Nanobody substitutions against a RelE/ParE family toxin

The target was a bacterial type II toxin-antitoxin system RelE/ParE family toxin.

Target sequence: MENLRLTKQALGQLKKLNKSDKNTAKNIKSVLLSLNSGNITGEVLQGYSSFFKIRIGKFRLIHTTIDGILIVAIIEKRETVYKTFKHLVKNSDFLNL

Starting nanobody, numbered sequentially along the chain: QVQLVETGGGLVQTGGSLRLSCKASGRTSNPAIMGWFRQAPGKERDFVAKITWRRRTPTYADSVKGRFTISRDNASNMVYLLMNNLKPEDTAVYYCAALVLDYEGGVIPEPKMYWGQGTQVTVSS

Computed backbone of the complex, before any changes:
């Protein structure tokens, strides 16, 4: 019913957290609901105008919209989120245009 | 699992026009974005134009705005680049590209880019 989709990376992180840190997983799920309903949006990622970032404790959520579909591209620890993001952008030339 | 085949390249005089075509084939899903990049000798590959599947929203590089038009025929999975008022600096190999979003059980495993082999466009004086 919803137009929100998660990448394999994002879903995998959420599944891992659901087992190892249920409070963080619960917080991420709450953010996903708010994002899907349009109640929140991330701040524009500097240098990448098609991507948005939301802070969730020690984690970061990066989202984008392609062809009207809201995509949660990355859920990752703050220390590694930009490395993961740069790998995604390098492999997807259309996404940073 | 998507194959892209470009046609329509060639030699044209300055001020001339060409239309490139790209056919996407494969059995999974329609690409969410299709478009064109180009690479001149000794240069990095540059974005030219893209168009989205459902909304058909075009985006152009500044250097081609007003001269190039991208369009898409969803029924035939074709994308076209009409290039008018061609200049020698438009000389390059033009690559068709597609971004595919595979929705496996409501999950996108990873956005995938597919590339054609390229077609040469040469604009002579």
């Amino acid at each position: 019913m919803e137009n929100l989709r998660l990448t394999k990376q994002a879903l995998g992180q959420l599944k891992k957290l659901n087992k190892s840190d249920k409070n963080t997983a619960k917080n991420i799920k709450s953010v996903l609901l708010s994002l899907n309903s349009g109640n929140i949006t991330g701040e524009v990622l500097q240098g990448y105008s098609s991507f948005f970032k939301i802070r969730i404790g020690k984690f970061r959520l990066i989202h984008t919209t392609i062809d009207g579909i809201l995509i949660v591209a990355i859920i990752e620890k703050r220390e590694t989120v930009y490395k993961t993001f740069k790998h995604l952008v390098k492999n997807s030339d259309f996404l940073n245009l | 699992q998507v194959q892209l085949v470009e046609t329509g390249g060639g030699l044209v005089q300055t001020g001339g026009s060409l239309r490139l075509s790209c056919k996407a084939s494969g059995r999974t899903s329609n690409p969410a974005i299709m478009g064109w990049f180009r690479q001149a000798p000794g240069k990095e590959r540059d974005f030219v134009a893209k168009i989205t599947w459902r909304r058909r929203t075009p985006t152009y590089a500044d250097s081609v705005k007003g001269r190039f038009t991208i369009s898409r025929d969803n029924a035939s999975n074709m994308v076209y680049l009409l290039m008018n008022n061609l200049k020698p600096e438009d000389t390059a190999v033009y690559y068709c590209a597609a971004l595919v979003l595979d929705y496996e059980g409501g999950v996108i495993p990873e956005p995938k880019m597919y590339w054609g082999q390229g077609t040469q466009v040469t604009v002579s004086s």

No affinity was measured here; all structures and binding outcomes are computed predictions.

Mutant 1 carried M113→E in CDR3. On its own, this substitution appeared to favor predicted binding. Methionine had rested against target S92 and F94. Glutamate kept that contact and added hydrogen bonds to S92 and the backbone of D93 and F94. These probably outweighed the nearby negative charge of target D93 and several losses elsewhere, including the hydrogen bond from binder K50 to the target F94 backbone. The mutant became the parent.

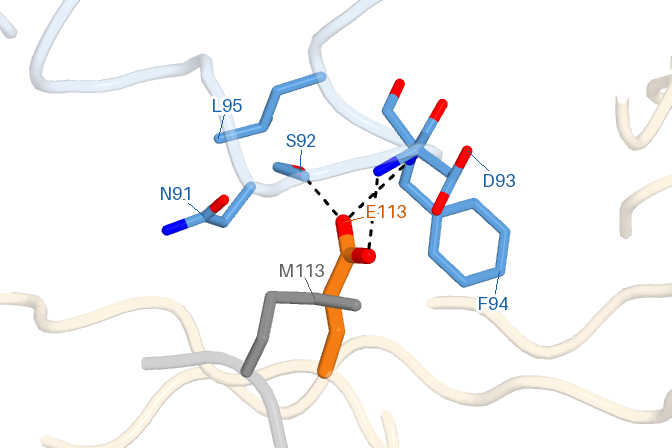
M113→E beside target S92, D93 and F94, with the old side chain in gray, the new one in orange and target residues in blue. In every panel, a dashed line is a polar contact in that particular model; a bond that most other predictions lack is treated as absent in the text.

Mutant 2 carried I108→V in CDR3. The predicted change in binding was a decrease. Isoleucine had reached target T7, K8 and L11, whereas valine, one carbon shorter, reached only T7 and K8. With the loop as it then stood, the extra length seemed necessary for hydrophobic contact with L11. The parent was kept.

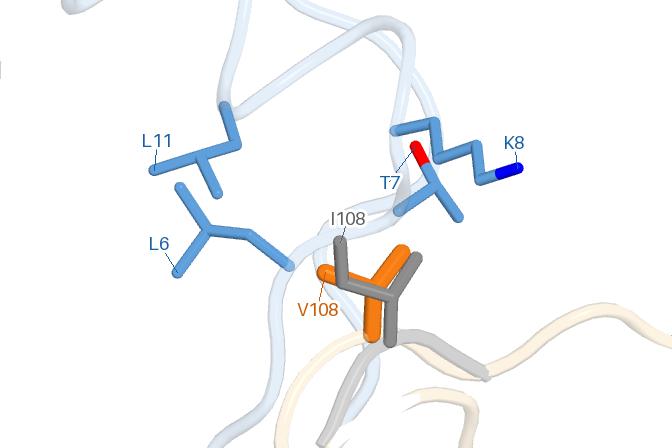
I108→V with target T7, K8 and L11.

Mutant 3 combined R55→E in CDR2 with P111→I in CDR3. Modelled binding moved upward from the parent. Binder residue 55 only grazed target D67 with either charge. P111 had made no lasting contact, but I111 lay against target I66 and L95, and binder L101 gained target I69. Added nonpolar contact was the likelier explanation, though neither substitution was tested alone. Both were carried forward.

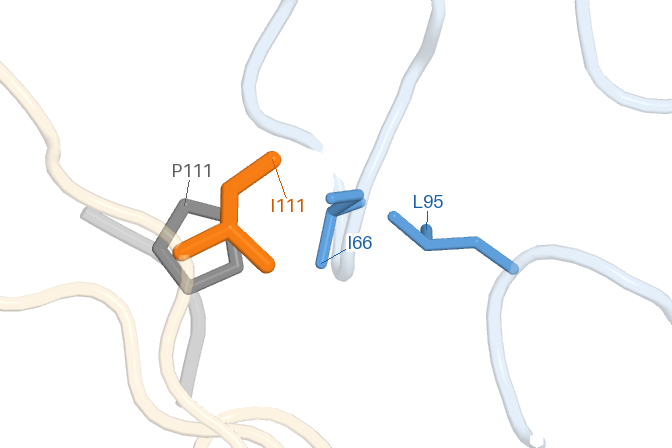
P111→I with target I66 and L95.

Mutant 4 combined K50→Y, T52→R and W53→L in CDR2 with L99→I in CDR3. Relative to the parent, the predicted association weakened greatly. Y50 met target F94 and L97 as lysine had, and binder positions 52 and 53 made little contact before or after. L99 had spanned target I66, F94 and L95, but the β-branched isoleucine kept only F94. Binder I33 also lost target I66, and binder R54 lost its backbone hydrogen bond to target D67. A poorer hydrophobic fit was plausible, but the blame could not be divided. The set was dropped.

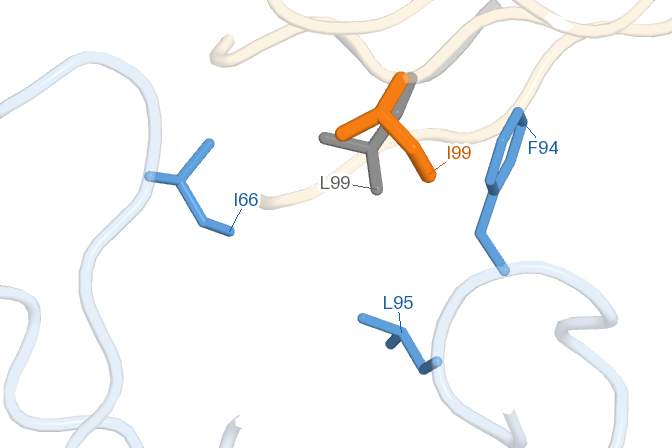
L99→I with target I66, F94 and L95.

Mutant 5 combined R54→H in CDR2 with I108→F, I111→P and E113→S in CDR3. Taken together, these appeared to disfavor predicted binding strongly. H54 kept the backbone hydrogen bond to target D67 and added further bonding to it. F108 held target T7 and L11 but lost K8. P111 gave up target L95 and only brushed I66, while the short S113 lost glutamate's hydrogen bonds along target S92 to F94. Undoing these earlier gains probably contributed, and the parent stayed.

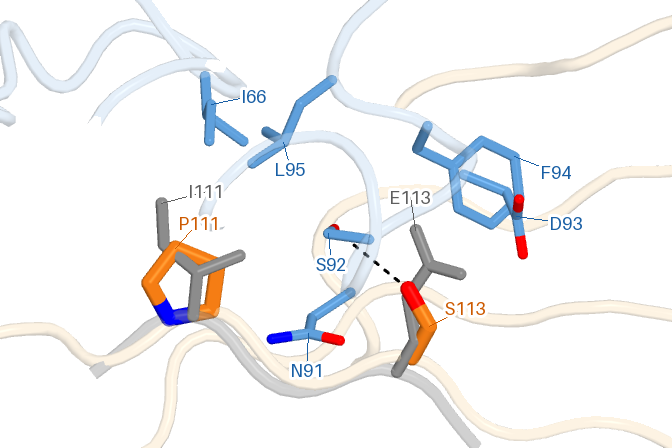
E113→S and I111→P with target I66 and N91 through L95.

Mutant 6 rewrote part of CDR3 with G106→P, V107→I, I108→V and P109→L. The computed change in binding was an increase. Where glycine had made no stable contact, the P106 backbone hydrogen-bonded to target R5. V107 had only grazed R5, but I107 and L109 both paired their backbones with target L6. L109 lay against target R5 and I71, in place of proline's contacts with R5, L6 and T7. V108 now reached target L11, and binder E104 formed a salt bridge with target K8, although binder I111 lost target I66 and L95.

Proline has no backbone NH, so replacing it at 109 may have helped the loop pair with the target strand. Valine at 108, unfavorable earlier, was accommodated among these new neighbors. All four substitutions entered the parent.

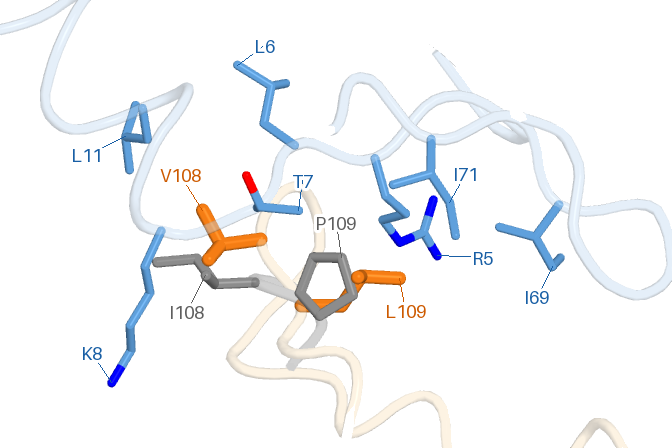
P109→L and I108→V with target R5 through K8, L11 and I71.

Mutant 7 carried P106→W in CDR3. Per the model, binding moved downward. Tryptophan exchanged proline's backbone hydrogen bond to target R5 for one to L6, and touched L6 and L11. Elsewhere, binder L99 lost target L95, and binder E104 lost target K8. The large ring may have rearranged the loop at a cost greater than its new contacts repaid. Proline was retained.

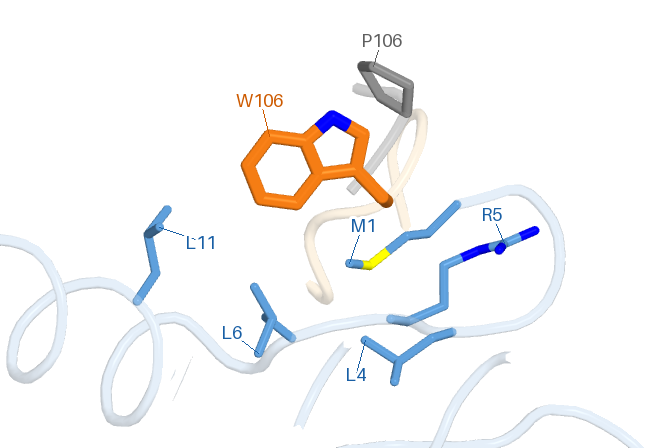
P106→W with target R5, L6 and L11.

Mutant 8 combined D102→E and E104→D in CDR3. The pair weakened the predicted association relative to the parent. Binder residue 102 had no sustained target contact in either form, and the shorter D104 lost the salt bridge to target K8. Backbone pairing with target L6 passed from binder I107 to P106, and binder V108 lost K8. Both substitutions preserved charge, yet the loop appeared to have slipped along the strand. Neither was kept.

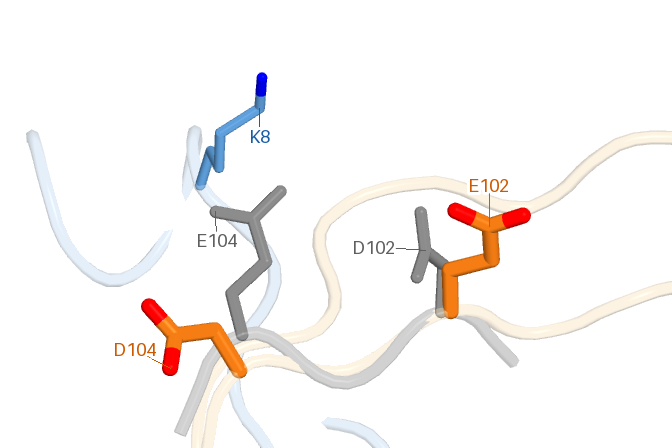
E104→D and D102→E with target K8.

Mutant 9 carried only E104→D. By itself, the substitution appeared roughly neutral for predicted binding. Aspartate lost the salt bridge and merely brushed target K8, so that bridge seemed to contribute little. The decline in mutant 8 therefore more likely came from D102→E or from the combination. The parent was unchanged.

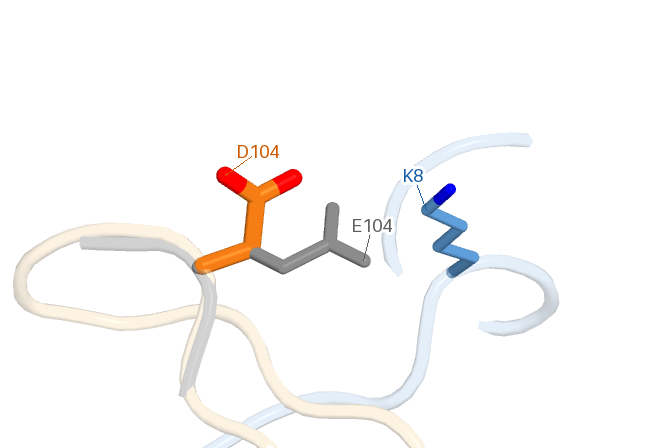
E104→D with target K8.

Mutant 10 carried P31→I in CDR1. The predicted change in binding was essentially none. Proline had made no persistent contact, and isoleucine only skimmed target D67, an acidic residue with little to offer a hydrophobic side chain. Binder T52 and E55 gained contact with D67, though E55's backbone hydrogen bond came with two negative charges close together. The substitution was not adopted.

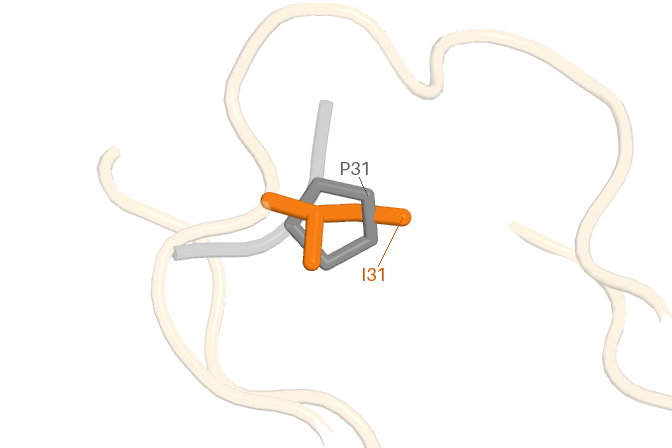
P31→I, with no target residue near enough to be drawn.

Mutant 11 carried L99→W in CDR3. Modelled binding moved sharply downward from the parent. Leucine's contacts with target I66, F94 and L95 shrank to F94 alone, as with isoleucine in mutant 4. Binder E113 also lost its hydrogen bonds to the target D93 and F94 backbone. The site apparently required leucine's shape as well as its hydrophobicity, and the bulky indole may have displaced the target loop. Leucine stayed.

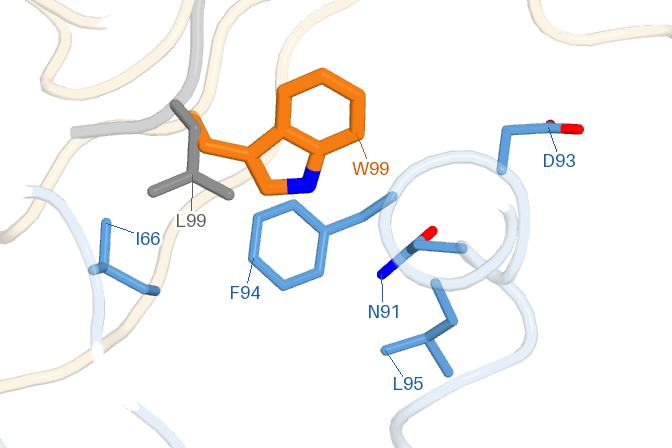
L99→W with target I66, D93, F94 and L95.

Mutant 12 combined I33→F in CDR1 with A98→S and L109→I in CDR3. Against the parent, the predicted association was much weaker. F33 still met target I66 and F94, and S98, like alanine, hardly reached F94. I109 lost leucine's contacts with target R5 and I71 and its backbone pairing with L6, and only grazed K8. Binder P106 also lost its hydrogen bond to target R5. Branching next to the backbone may have fitted poorly at 109, although this was not isolated. The set was discarded.

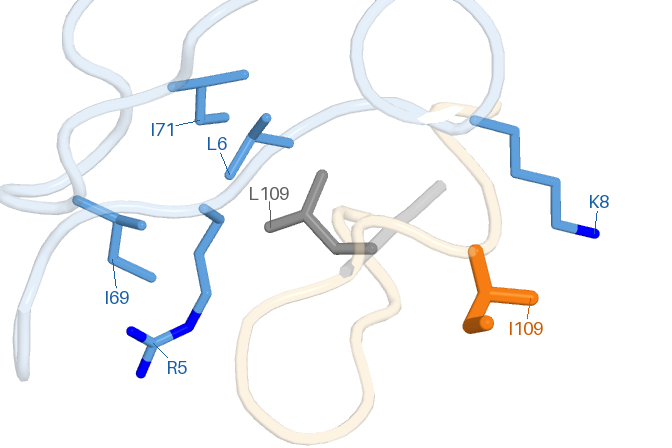
L109→I with target R5, L6, K8 and I71.

Mutant 13 combined A97→Y, Y103→V and I107→V in CDR3. As a group, these appeared to disfavor predicted binding heavily. Y97 still touched target F94 and V103 still touched target R5, but V107 traded backbone pairing with target L6 for contact with K8. Binder F37, K50 and L99 lost target F94, L97 and L95, respectively. Tyrosine may have crowded the space that alanine left for F94, with the lost pairing another possible cost. The parent stood.

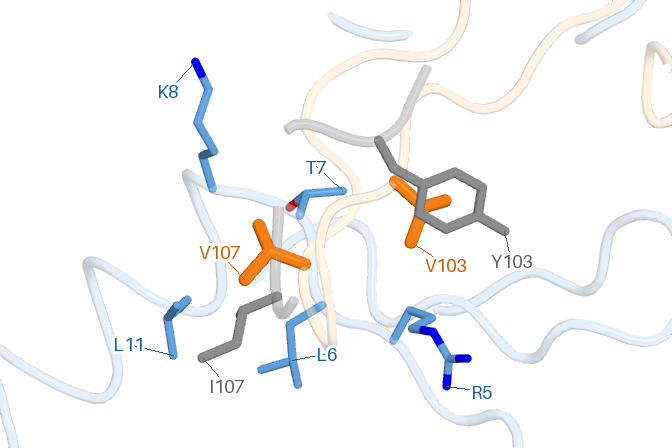
I107→V and Y103→V with target R5 through K8, the old binder laid onto the new pose.

Mutant 14 carried A98→Q in CDR3. The computed change in binding was a decrease. Both side chains made only marginal contact with target F94, so local contacts did not explain the result. Binder L99 lost target L95 and binder E104 lost target K8, while binder E55 drew closer to target D67, suggesting an indirect effect on the loop. Alanine was kept.

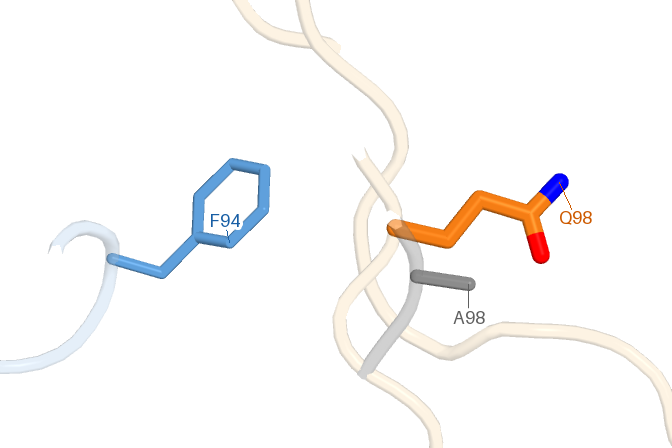
A98→Q with target F94.

Mutant 15 combined P31→I in CDR1 with E104→D and G105→T in CDR3. Per the model, binding moved upward. I31 again only skimmed target D67, while D104 this time kept the salt bridge to target K8. G105 had grazed target R5, and threonine made no lasting contact. Binder T52 and E55 gained target D67, and binder L101 lost target I66. The first two substitutions had each been neutral alone, which pointed to G105→T or the combination. The contacts gave no clear reason, though threonine may have restrained a flexible loop. This became the parent.

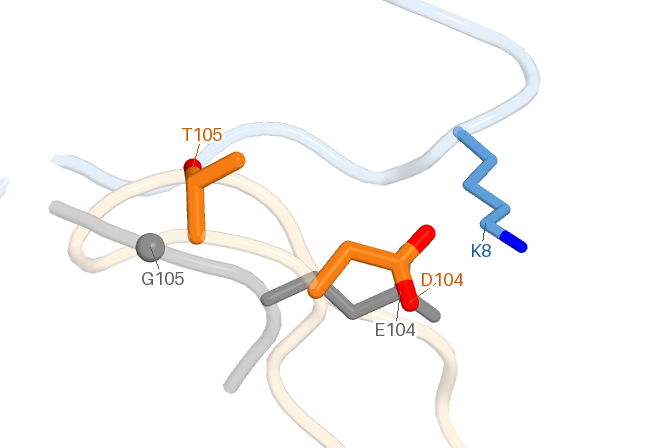
E104→D and G105→T with target K8.

Mutant 16 combined G35→D in CDR1 with I107→K in CDR3. The predicted association fell far below the parent's. Aspartate pressed a negative charge against the nonpolar target F94, which glycine had scarcely touched, and binder F37 and K50 both lost F94. K107 kept the backbone pairing with target L6 but placed a positive charge near target R5. Either mismatch could have been costly, and both substitutions were dropped.

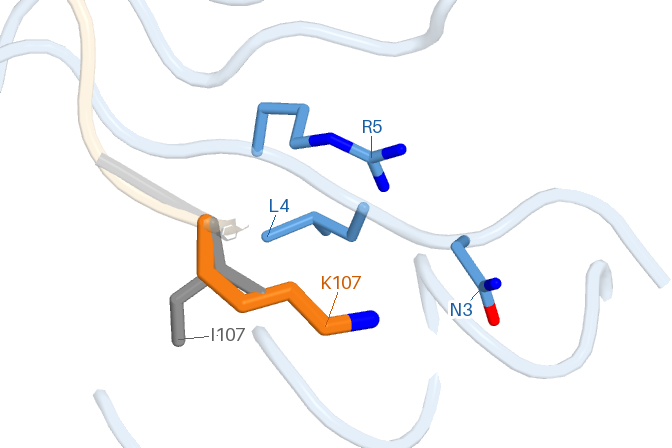
I107→K with target N3, L4 and R5.

Mutant 17 combined A97→W, I107→Y and L109→N in CDR3. Together, they appeared to disfavor predicted binding severely. No reliable bound arrangement emerged, so new contacts could not be assigned. In the parent, A97 had met target F94, I107 and L109 had paired with the target strand, and L109 had covered target R5 and I71. Crowding F94 and making residue 109 polar were possible causes. The parent was retained.

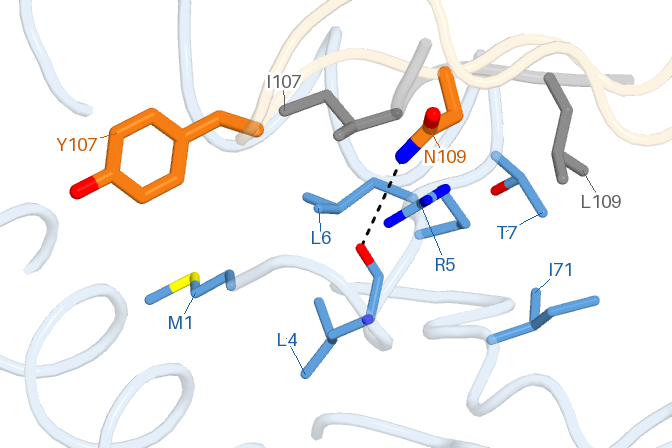
L109→N and I107→Y with target R5, L6, T7 and I71.

Mutant 15 was the best design overall, with a confidently modelled interface and predicted binding far better than the start. It carried P31→I, R55→E, E104→D, G105→T, G106→P, V107→I, I108→V, P109→L, P111→I and M113→E.

Final sequence: QVQLVETGGGLVQTGGSLRLSCKASGRTSNIAIMGWFRQAPGKERDFVAKITWRERTPTYADSVKGRFTISRDNASNMVYLLMNNLKPEDTAVYYCAALVLDYDTPIVLEIKEYWGQGTQVTVSS

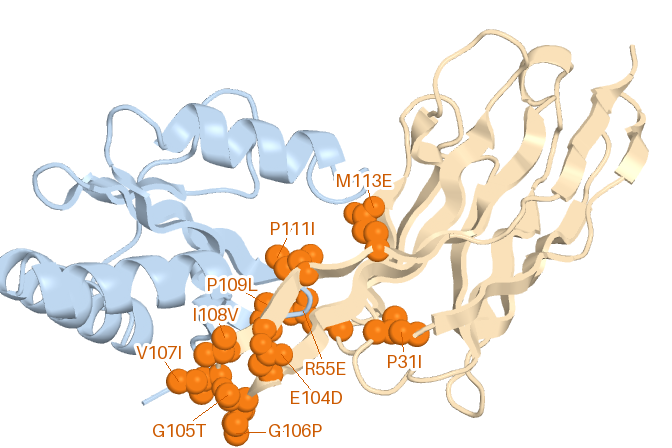
The whole final complex, with the target in pale blue, the binder in pale orange and side chains that differ from the start as orange spheres.

The predictions favored a close hydrophobic fit around target F94, supplied by binder I33, F37, K50, A97 and L99. Leucine at binder 99 also reached target I66 and L95, and small residues at 35, 97 and 98 seemed preferable. Beside this patch, the predictions favored glutamate at binder 113, hydrogen-bonding along target S92 to F94. Binder R45 formed a salt bridge with target D93, and CDR2 met target D67 through backbone hydrogen bonds.

At the target strand from R5 to T7, the predictions favored backbone pairing through binder P106, I107 and L109, with nonpolar side chains at binder 101, 108 and 109 covering target I69, I71 and L11. Acidic binder residues 104 and 110 complemented target K8, though the bridge from 104 appeared dispensable.

The predictions disfavored tryptophan at binder 99 or 106 and glutamine at 98. On the less certain evidence of combined substitutions, they also argued against bulk at 97, a charge at 35 against target F94, a positive charge at 107 near target R5, and replacing leucine at 99 or 109 even with isoleucine.